# Substitutions in a helical minibinder against a bacterial DNA repair methyltransferase

A phenylalanine projects from a strand of the bacterial methylated-DNA--protein-cysteine methyltransferase, marking a site that also takes in a leucine-bearing loop and helices rich in lysine and glutamate. This protein is the target of a 70-residue minibinder with three helices.

Target sequence: MLDSNLFYRNVFTLIGNLLLVSDGDSLIEIRFDNEGNITNSDIPILVETEKQLKQYFAGERRTFDIPLKPIGTNFQLSVWNELKIIPYGETISYQQLAERVGDKKKSRAVGNANGKNPIPIIIPCHRVIRKSGDLGGFGGGIKIKRKLLELEQKLSSRIVTDK

Starting binder sequence: MSIYRELLEGETPEEIIEILIRMLSNSQSSYRRAKERNGKLSPEDLRFYRSEFRQYTEALEEVFDELLRQ

Predicted complex (target, then binder):
Amino acid sequence: MLDSNLFYRNVFTLIGNLLLVSDGDSLIEIRFDNEGNITNSDIPILVETEKQLKQYFAGERRTFDIPLKPIGTNFQLSVWNELKIIPYGETISYQQLAERVGDKKKSRAVGNANGKNPIPIIIPCHRVIRKSGDLGGFGGGIKIKRKLLELEQKLSSRIVTDK
Amino acid sequence: MSIYRELLEGETPEEIIEILIRMLSNSQSSYRRAKERNGKLSPEDLRFYRSEFRQYTEALEEVFDELLRQ
């Protein structure tokens, strides 16, 4: 379950516990796991990721500046890279994401890759919904996806004053 | 209504209090460890923690006000 070559840190947020995982230099995963029995690592990247996530939930940060190293197929990586471009407080459809990846006929495959995003929130897979407005799927569950979208909608109209 | 109260809609008031207290406790722990690492917090760090504590305590006040109205 835990890899001794990786670094772990639990961060408790309004959407529950987030388990941050780093190889020492880059953030590789955010899990929606239970805390478990771990000793939190204080390595700089995990401490900084916690700070930026807390700023995001507080409405004080809209973009992240964290070195990321998501692991996946070339197709998955292309999808996740397109996700990074979706602005805070905005959404696109699965079909639009497929078009951006270069093949509008791959909406189902794009949806699958979106759901397998290893670094949710920072790679904003929650910003992809169905054209109907239905939320579709989310790796951490629909309840968390709804909360993230509601947070961004409510806070997108506010002036960011503390940063 | 604070953003935290709105985003925790669907939980009971008692559950929301527990969540907010855990968020406060997590933030207090981070504050303490940052002081241990650096000795002295920068103005930026102080504003960060002030904002966290303010927002959680405002949400807690709202939940208690709801309970007092019942």

All structures and binding effects described here are computed, and none has been measured. Each variant is made from the working design, meaning the best one so far, and is compared with it.

## L7G

Leu7, on the binder's first helix, rests against target Leu14, Glu150 and Leu151. Replacing it with glycine is predicted to be harmful, and the starting design stays. The variant has no reliable bound arrangement. Glycine removes the nonpolar side chain and tends to loosen helices, and either effect could explain the loss.

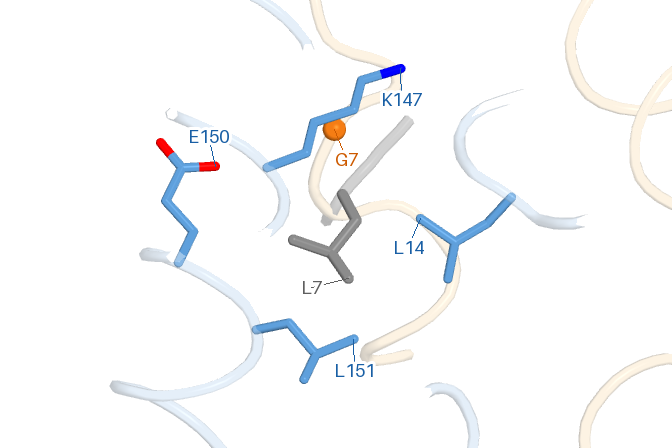
L7G laid onto the earlier pose near target Leu14, Glu150 and Leu151, with the old side chain gray, the new one orange and target residues blue. The close-ups each come from a single predicted structure, whose polar contacts are dashed; the text counts only contacts that most of the models share.

## L7K

Lysine now replaces the same binder leucine beside target Leu14, Glu150 and Leu151. Predicted binding is weaker, so Leu7 remains. Again the binder cannot be placed with confidence. Although lysine could in principle pair with the glutamate, both substitutions suggest that the two target leucines call for a nonpolar partner.

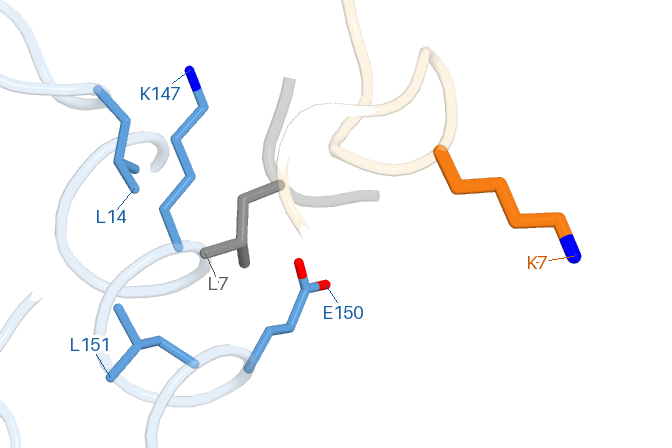
L7K laid onto the earlier pose, with target Leu14, Lys147, Glu150 and Leu151.

## N26Y

Asn26, on the binder's second helix, lies against target Phe12 and forms a hydrogen bond with target Lys54. Tyrosine here is disfavored by the calculation and is not kept. No dependable pose emerges, but the ring may be too large for a spot where a compact amide reaches both neighbors.

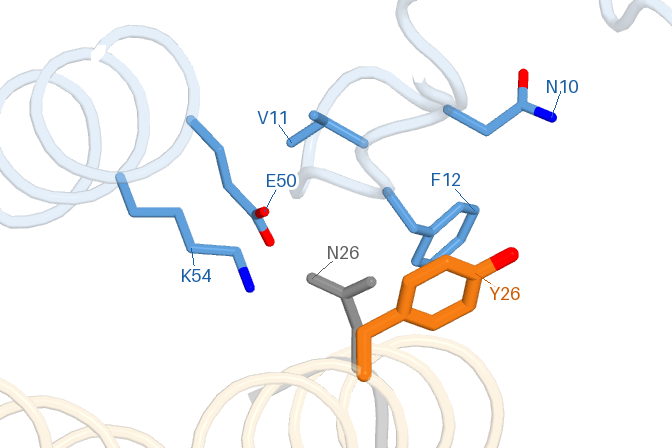
N26Y with target Asn10, Val11, Phe12, Glu50 and Lys54.

## E52R

This substitution reverses the charge of Glu52, which sits on the binder's third helix against target Lys54. The variant is predicted to bind far worse, and Glu52 stays. Its placement is uncertain, so repulsion between the arginine and the lysine is a plausible inference only.

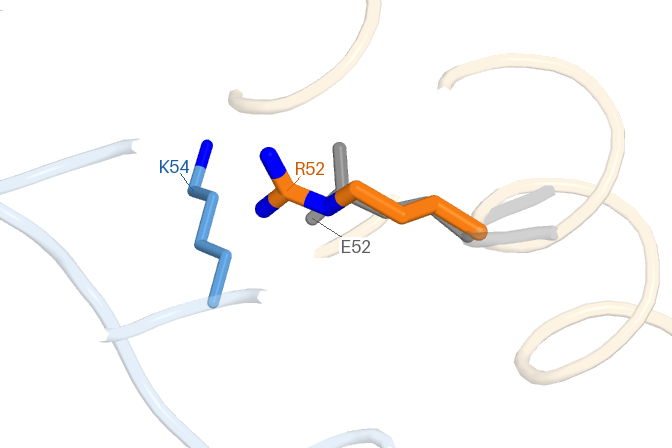
E52R laid onto the earlier pose beside target Lys54.

## L8Y+R22I

Leu8 on the binder's first helix grazes target Leu14 and Lys147, while Arg22 on the second leans against target Phe12. Together, the substitutions are computed to be strongly unfavorable, and both are dropped. No trustworthy pose is available. Tyrosine may crowd its surroundings, or isoleucine may lack arginine's reach across the ring, but the two effects cannot be separated.

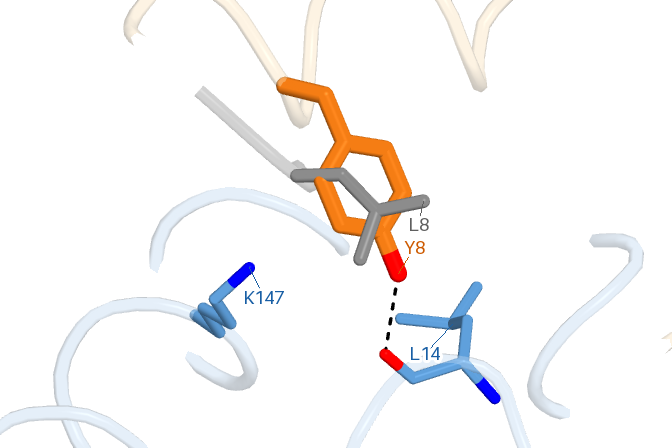
L8Y with target Leu14 and Lys147.

## E6R+Q55M

Glu6 on the binder's first helix forms a salt bridge with target Lys154. Gln55 on the third contacts target Ala58 and hydrogen bonds to target Glu60. Predicted binding is essentially unchanged, and the pair is not adopted.

Binder Arg6 brings a like charge near target Lys154, while binder Met55 meets target Leu14 and Ala58. The pose shifts, so that binder Ile3 gains target Glu150 and Leu151 as binder Asn26 loses target Phe12 and Lys54. Gains and losses may roughly cancel.

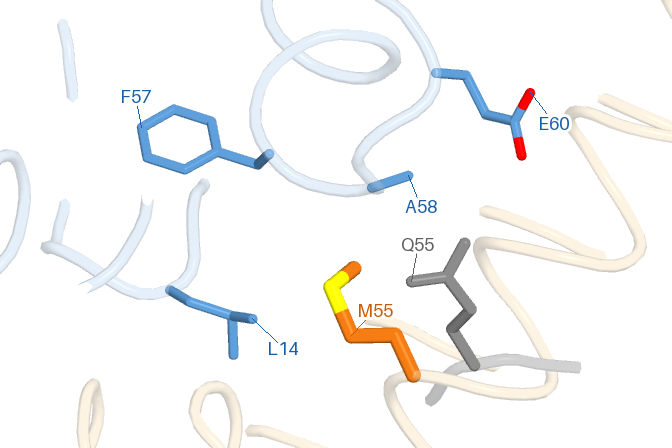
Q55M with target Leu14, Phe57, Ala58 and Glu60.

## S51R

Ser51, on the binder's third helix, hydrogen bonds to target Glu60. With arginine in its place, predicted binding is much stronger, and this variant becomes the working design.

Arg51 lies along the same glutamate and forms a salt bridge with it, so its length and positive charge probably both suit the position. Elsewhere, binder Leu7 reaches target Leu155, binder Glu9 pairs with target Lys154, and binder Ser27 hydrogen bonds to target Lys54.

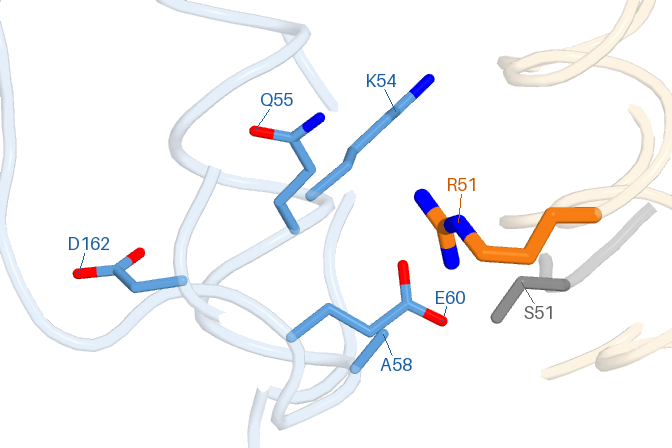
S51R with target Lys54, Gln55, Ala58 and Glu60.

## E6D+E11D

In the working design, binder Glu6 has a salt bridge to target Arg158 and a backbone hydrogen bond with target Lys154. Glu11, in a binder loop, only brushes target Lys147. Shortening both to aspartate is predicted to be very harmful, and both glutamates stay.

Binder Asp11 gains a salt bridge to target Lys147, but Asp6 keeps only a glancing contact with target Lys154, and binder Leu7 loses target Leu155. Aspartate's shorter reach and poorer fit in helices may matter at position 6, though neither substitution is tested alone.

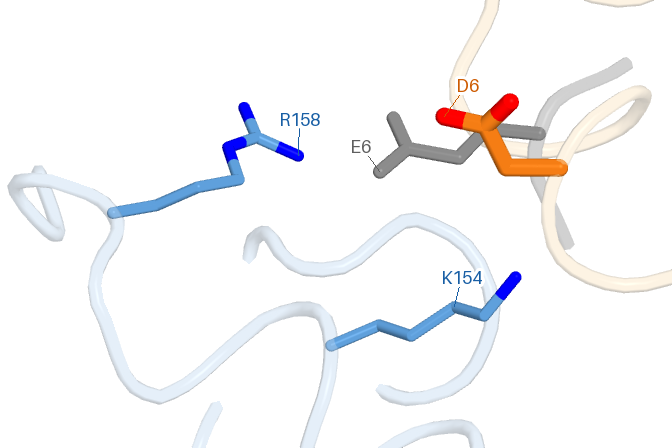
E6D with target Lys154 and Arg158.

## F48I

Phe48, on the binder's third helix, lies across target Lys51 and Lys54. The isoleucine variant is predicted to bind much worse and is set aside. The calculation settles on no clear pose. A broad ring probably covers the hydrocarbon stems of the lysines in a way that a shorter, branched side chain cannot.

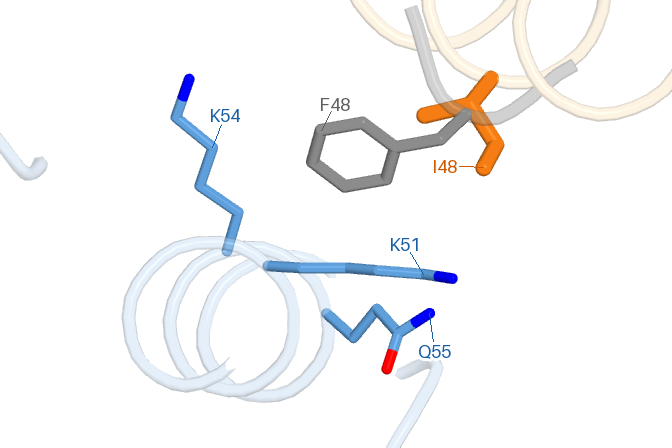
F48I with target Lys51, Lys54 and Gln55.

## E6I+R37I

Two charged binder residues become isoleucine: Glu6, which engages target Lys154 and Arg158, and Arg37 on the second helix, which forms a salt bridge with target Asp42. The pair is favored by the calculation and enters the working design.

Binder Ile6 nestles against target Glu150, Leu151 and Lys154, and Ile37 still touches target Asp42. Binder Leu7 gains target Ile15 and Phe57 but loses Leu155, while binder Tyr4 leaves target Leu14 and Ala58. Better nonpolar packing along the first helix may outweigh the lost salt bridges, although the credit belongs to the pair.

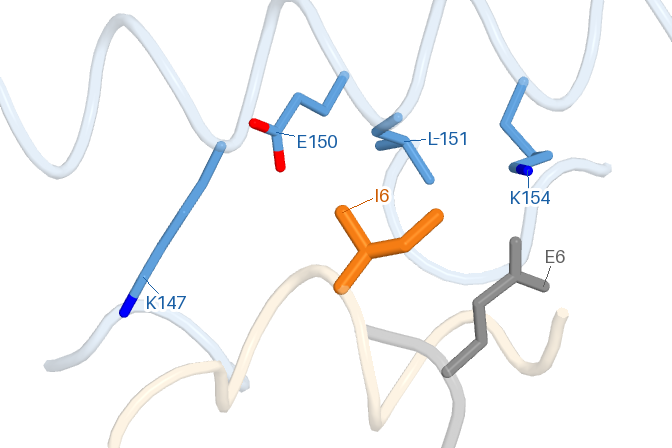
E6I with target Lys147, Glu150, Leu151 and Lys154, the earlier binder laid onto the new pose.

## I3V+Q55L

Ile3 on the binder's first helix contacts target Ala58, Leu151 and Leu155, and binder Gln55 also touches that alanine. These substitutions are predicted to be helpful, and both are carried forward.

Binder Val3 keeps target Ala58 and Leu151, and Leu55 stays on the alanine. Binder Met1 now reaches target Lys154, and binder Leu7 reaches target Lys147. Leucine may suit the alanine's methyl group better than glutamine does, or valine may let the first helix settle differently.

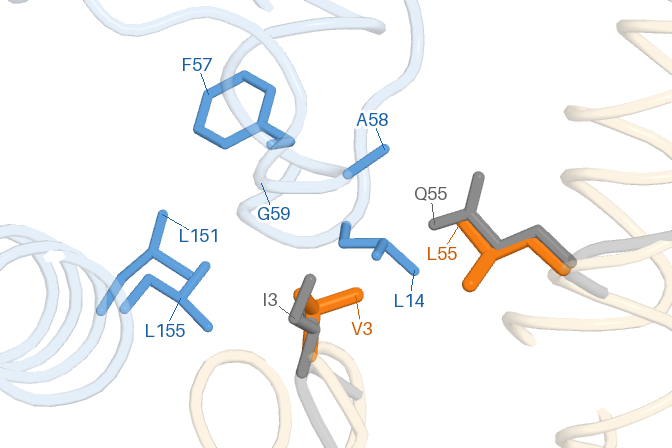
I3V+Q55L with target Leu14, Phe57, Ala58, Leu151 and Leu155.

## M23A+S30T

On the binder's second helix, Met23 rests on target Phe12 and Thr13, and Ser30 makes marginal contact with target Glu50. The combination is predicted to be harmless but no improvement, so the working design stands.

Binder Ala23 retains target Phe12, and Thr30 skims target Arg9, Glu50 and Lys54. Binder Asn26 regains target Phe12 and Lys54, and binder Glu52 forms a salt bridge with that lysine. These added contacts bring no net predicted gain.

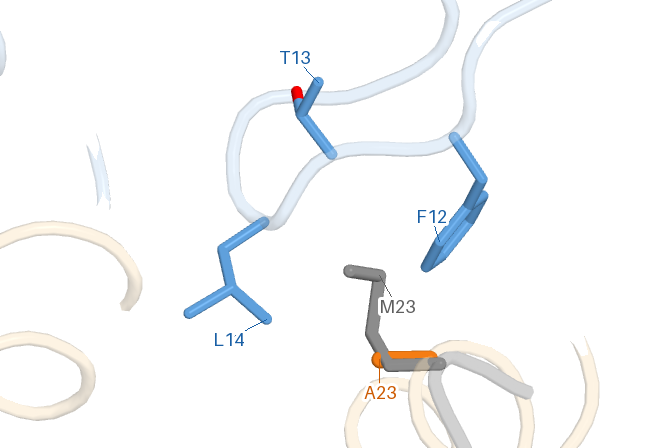
M23A with target Phe12, Thr13 and Leu14.

## A34Q

Ala34, on the binder's second helix, has no consistent contact with the target. Glutamine leaves predicted binding about the same and is not retained. It only just reaches target Asp42 and Val47, and binder Met1 loses target Lys154. Position 34 appears to lie at the fringe of the interface.

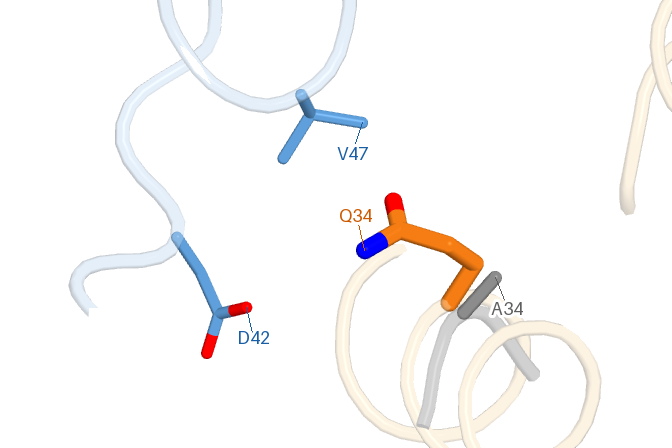
A34Q with target Asp42 and Val47.

## L8D

Binder Leu8 now sits against target Leu14. Aspartate at this position is strongly disfavored by the calculation, and the leucine stays.

Asp8 finds no lasting partner on the target. The pose shifts, with binder Val3 losing target Ala58 and Leu151 and binder Ile6 losing target Glu150. A short, charged side chain probably cannot replace the nonpolar contact, and the disturbance seems to spread along the first helix.

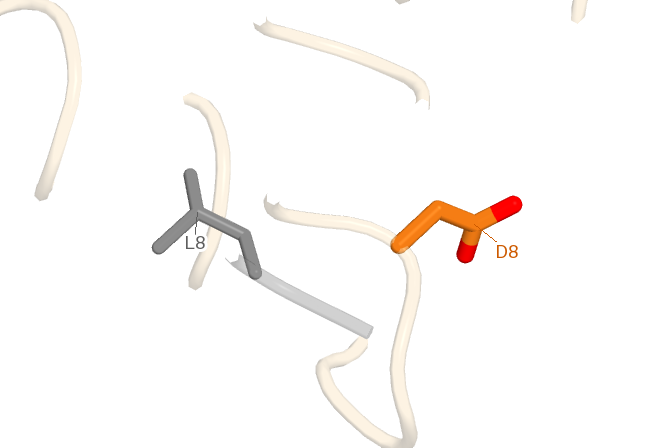
L8D, with the earlier binder laid onto the new pose.

## M23W

Tryptophan replaces binder Met23, which contacts target Phe12 and Thr13. Predicted binding is far weaker, and the variant is discarded.

Trp23 meets target Phe12 and Leu14, and binder Asn26 recovers target Phe12 and Lys54. However, binder Met1, Leu7 and Glu9 lose contacts with target Lys154, Ile15 and Lys147, respectively. The bulky ring may interfere with the seating of the first helix, though the contacts alone do not explain so large a loss.

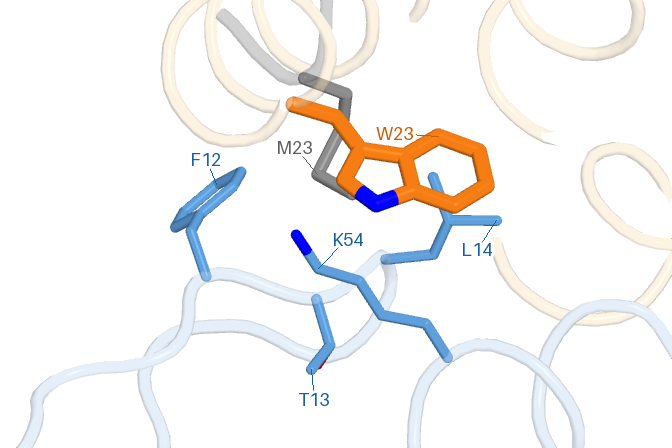
M23W with target Phe12, Thr13, Leu14 and Lys54.

## M23A

Binder Met23, beside target Phe12 and Thr13, is trimmed to alanine, this time with binder Ser30 unchanged. The substitution is computed to be favorable and joins the working design.

Ala23 touches target Phe12 and Leu14 only lightly, but binder Ile19 now meets that leucine, and binder Glu11 forms salt bridges with target Lys143 and Lys147. Binder Leu7 and Glu9 lose the same contacts as with tryptophan, so those losses do not distinguish the outcomes. A small side chain may give its neighbors room to engage. The neutral M23A+S30T result suggests that threonine at position 30 offsets this benefit.

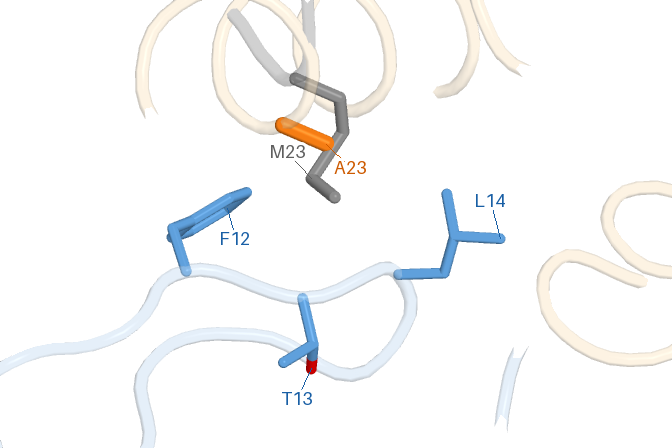
M23A with target Phe12, Thr13 and Leu14.

## D45E

Asp45, on the binder's third helix, forms a salt bridge with target Lys51. The glutamate variant is predicted to bind about equally well, and Asp45 remains. Glu45 holds no stable target contact, and binder Glu11 loses its pairing with target Lys143, which suggests that these salt bridges contribute little.

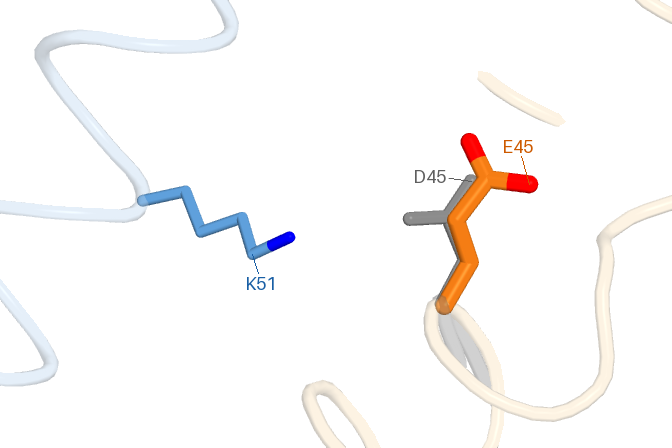
D45E with target Lys51.

## I3V+E6I+M23A+R37I+S51R+Q55L

The best design overall carries these six substitutions and is predicted to bind far better than the starting design, with a confidently modelled interface.

Final binder sequence: MSVYRILLEGETPEEIIEILIRALSNSQSSYRRAKEINGKLSPEDLRFYRREFRLYTEALEEVFDELLRQ

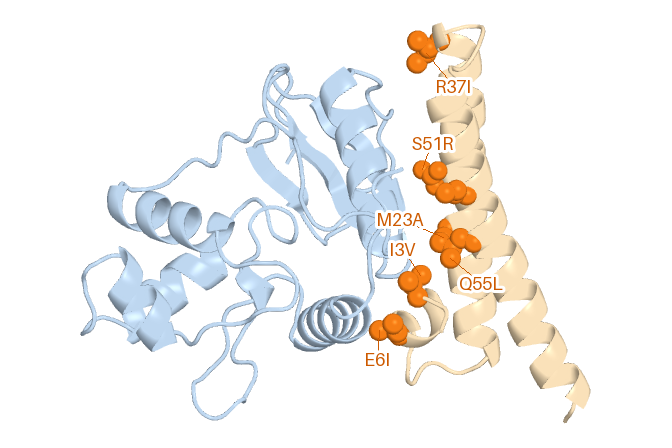
The whole final complex, with the target pale blue, the binder pale orange and side chains that differ from the start as orange spheres.

The predictions favor a nonpolar face on the binder's first helix. Val3, Ile6, Leu7 and Leu8 together cover target Leu14, Phe57, Ala58 and Leu151, and the evidence is most direct for the two binder leucines. On the second helix, they favor a small residue at position 23 and a compact polar Asn26, with Arg22 also lying against target Phe12. On the third, they favor aromatic Phe48 and acidic Glu52 at target Lys54, and a long, positive Arg51 at target Glu60. Binder Val3, Ile6, Ile37 and Leu55 are supported only as members of pairs.

The calculations argue against glycine or lysine at binder position 7, aspartate at 8, large rings at 23 or 26, isoleucine at 48 and arginine at 52, as well as the pairs L8Y+R22I and E6D+E11D. Added salt bridges do not reliably strengthen predicted binding, and they fail to rescue variants in which the first helix loses its hold on the nonpolar patch.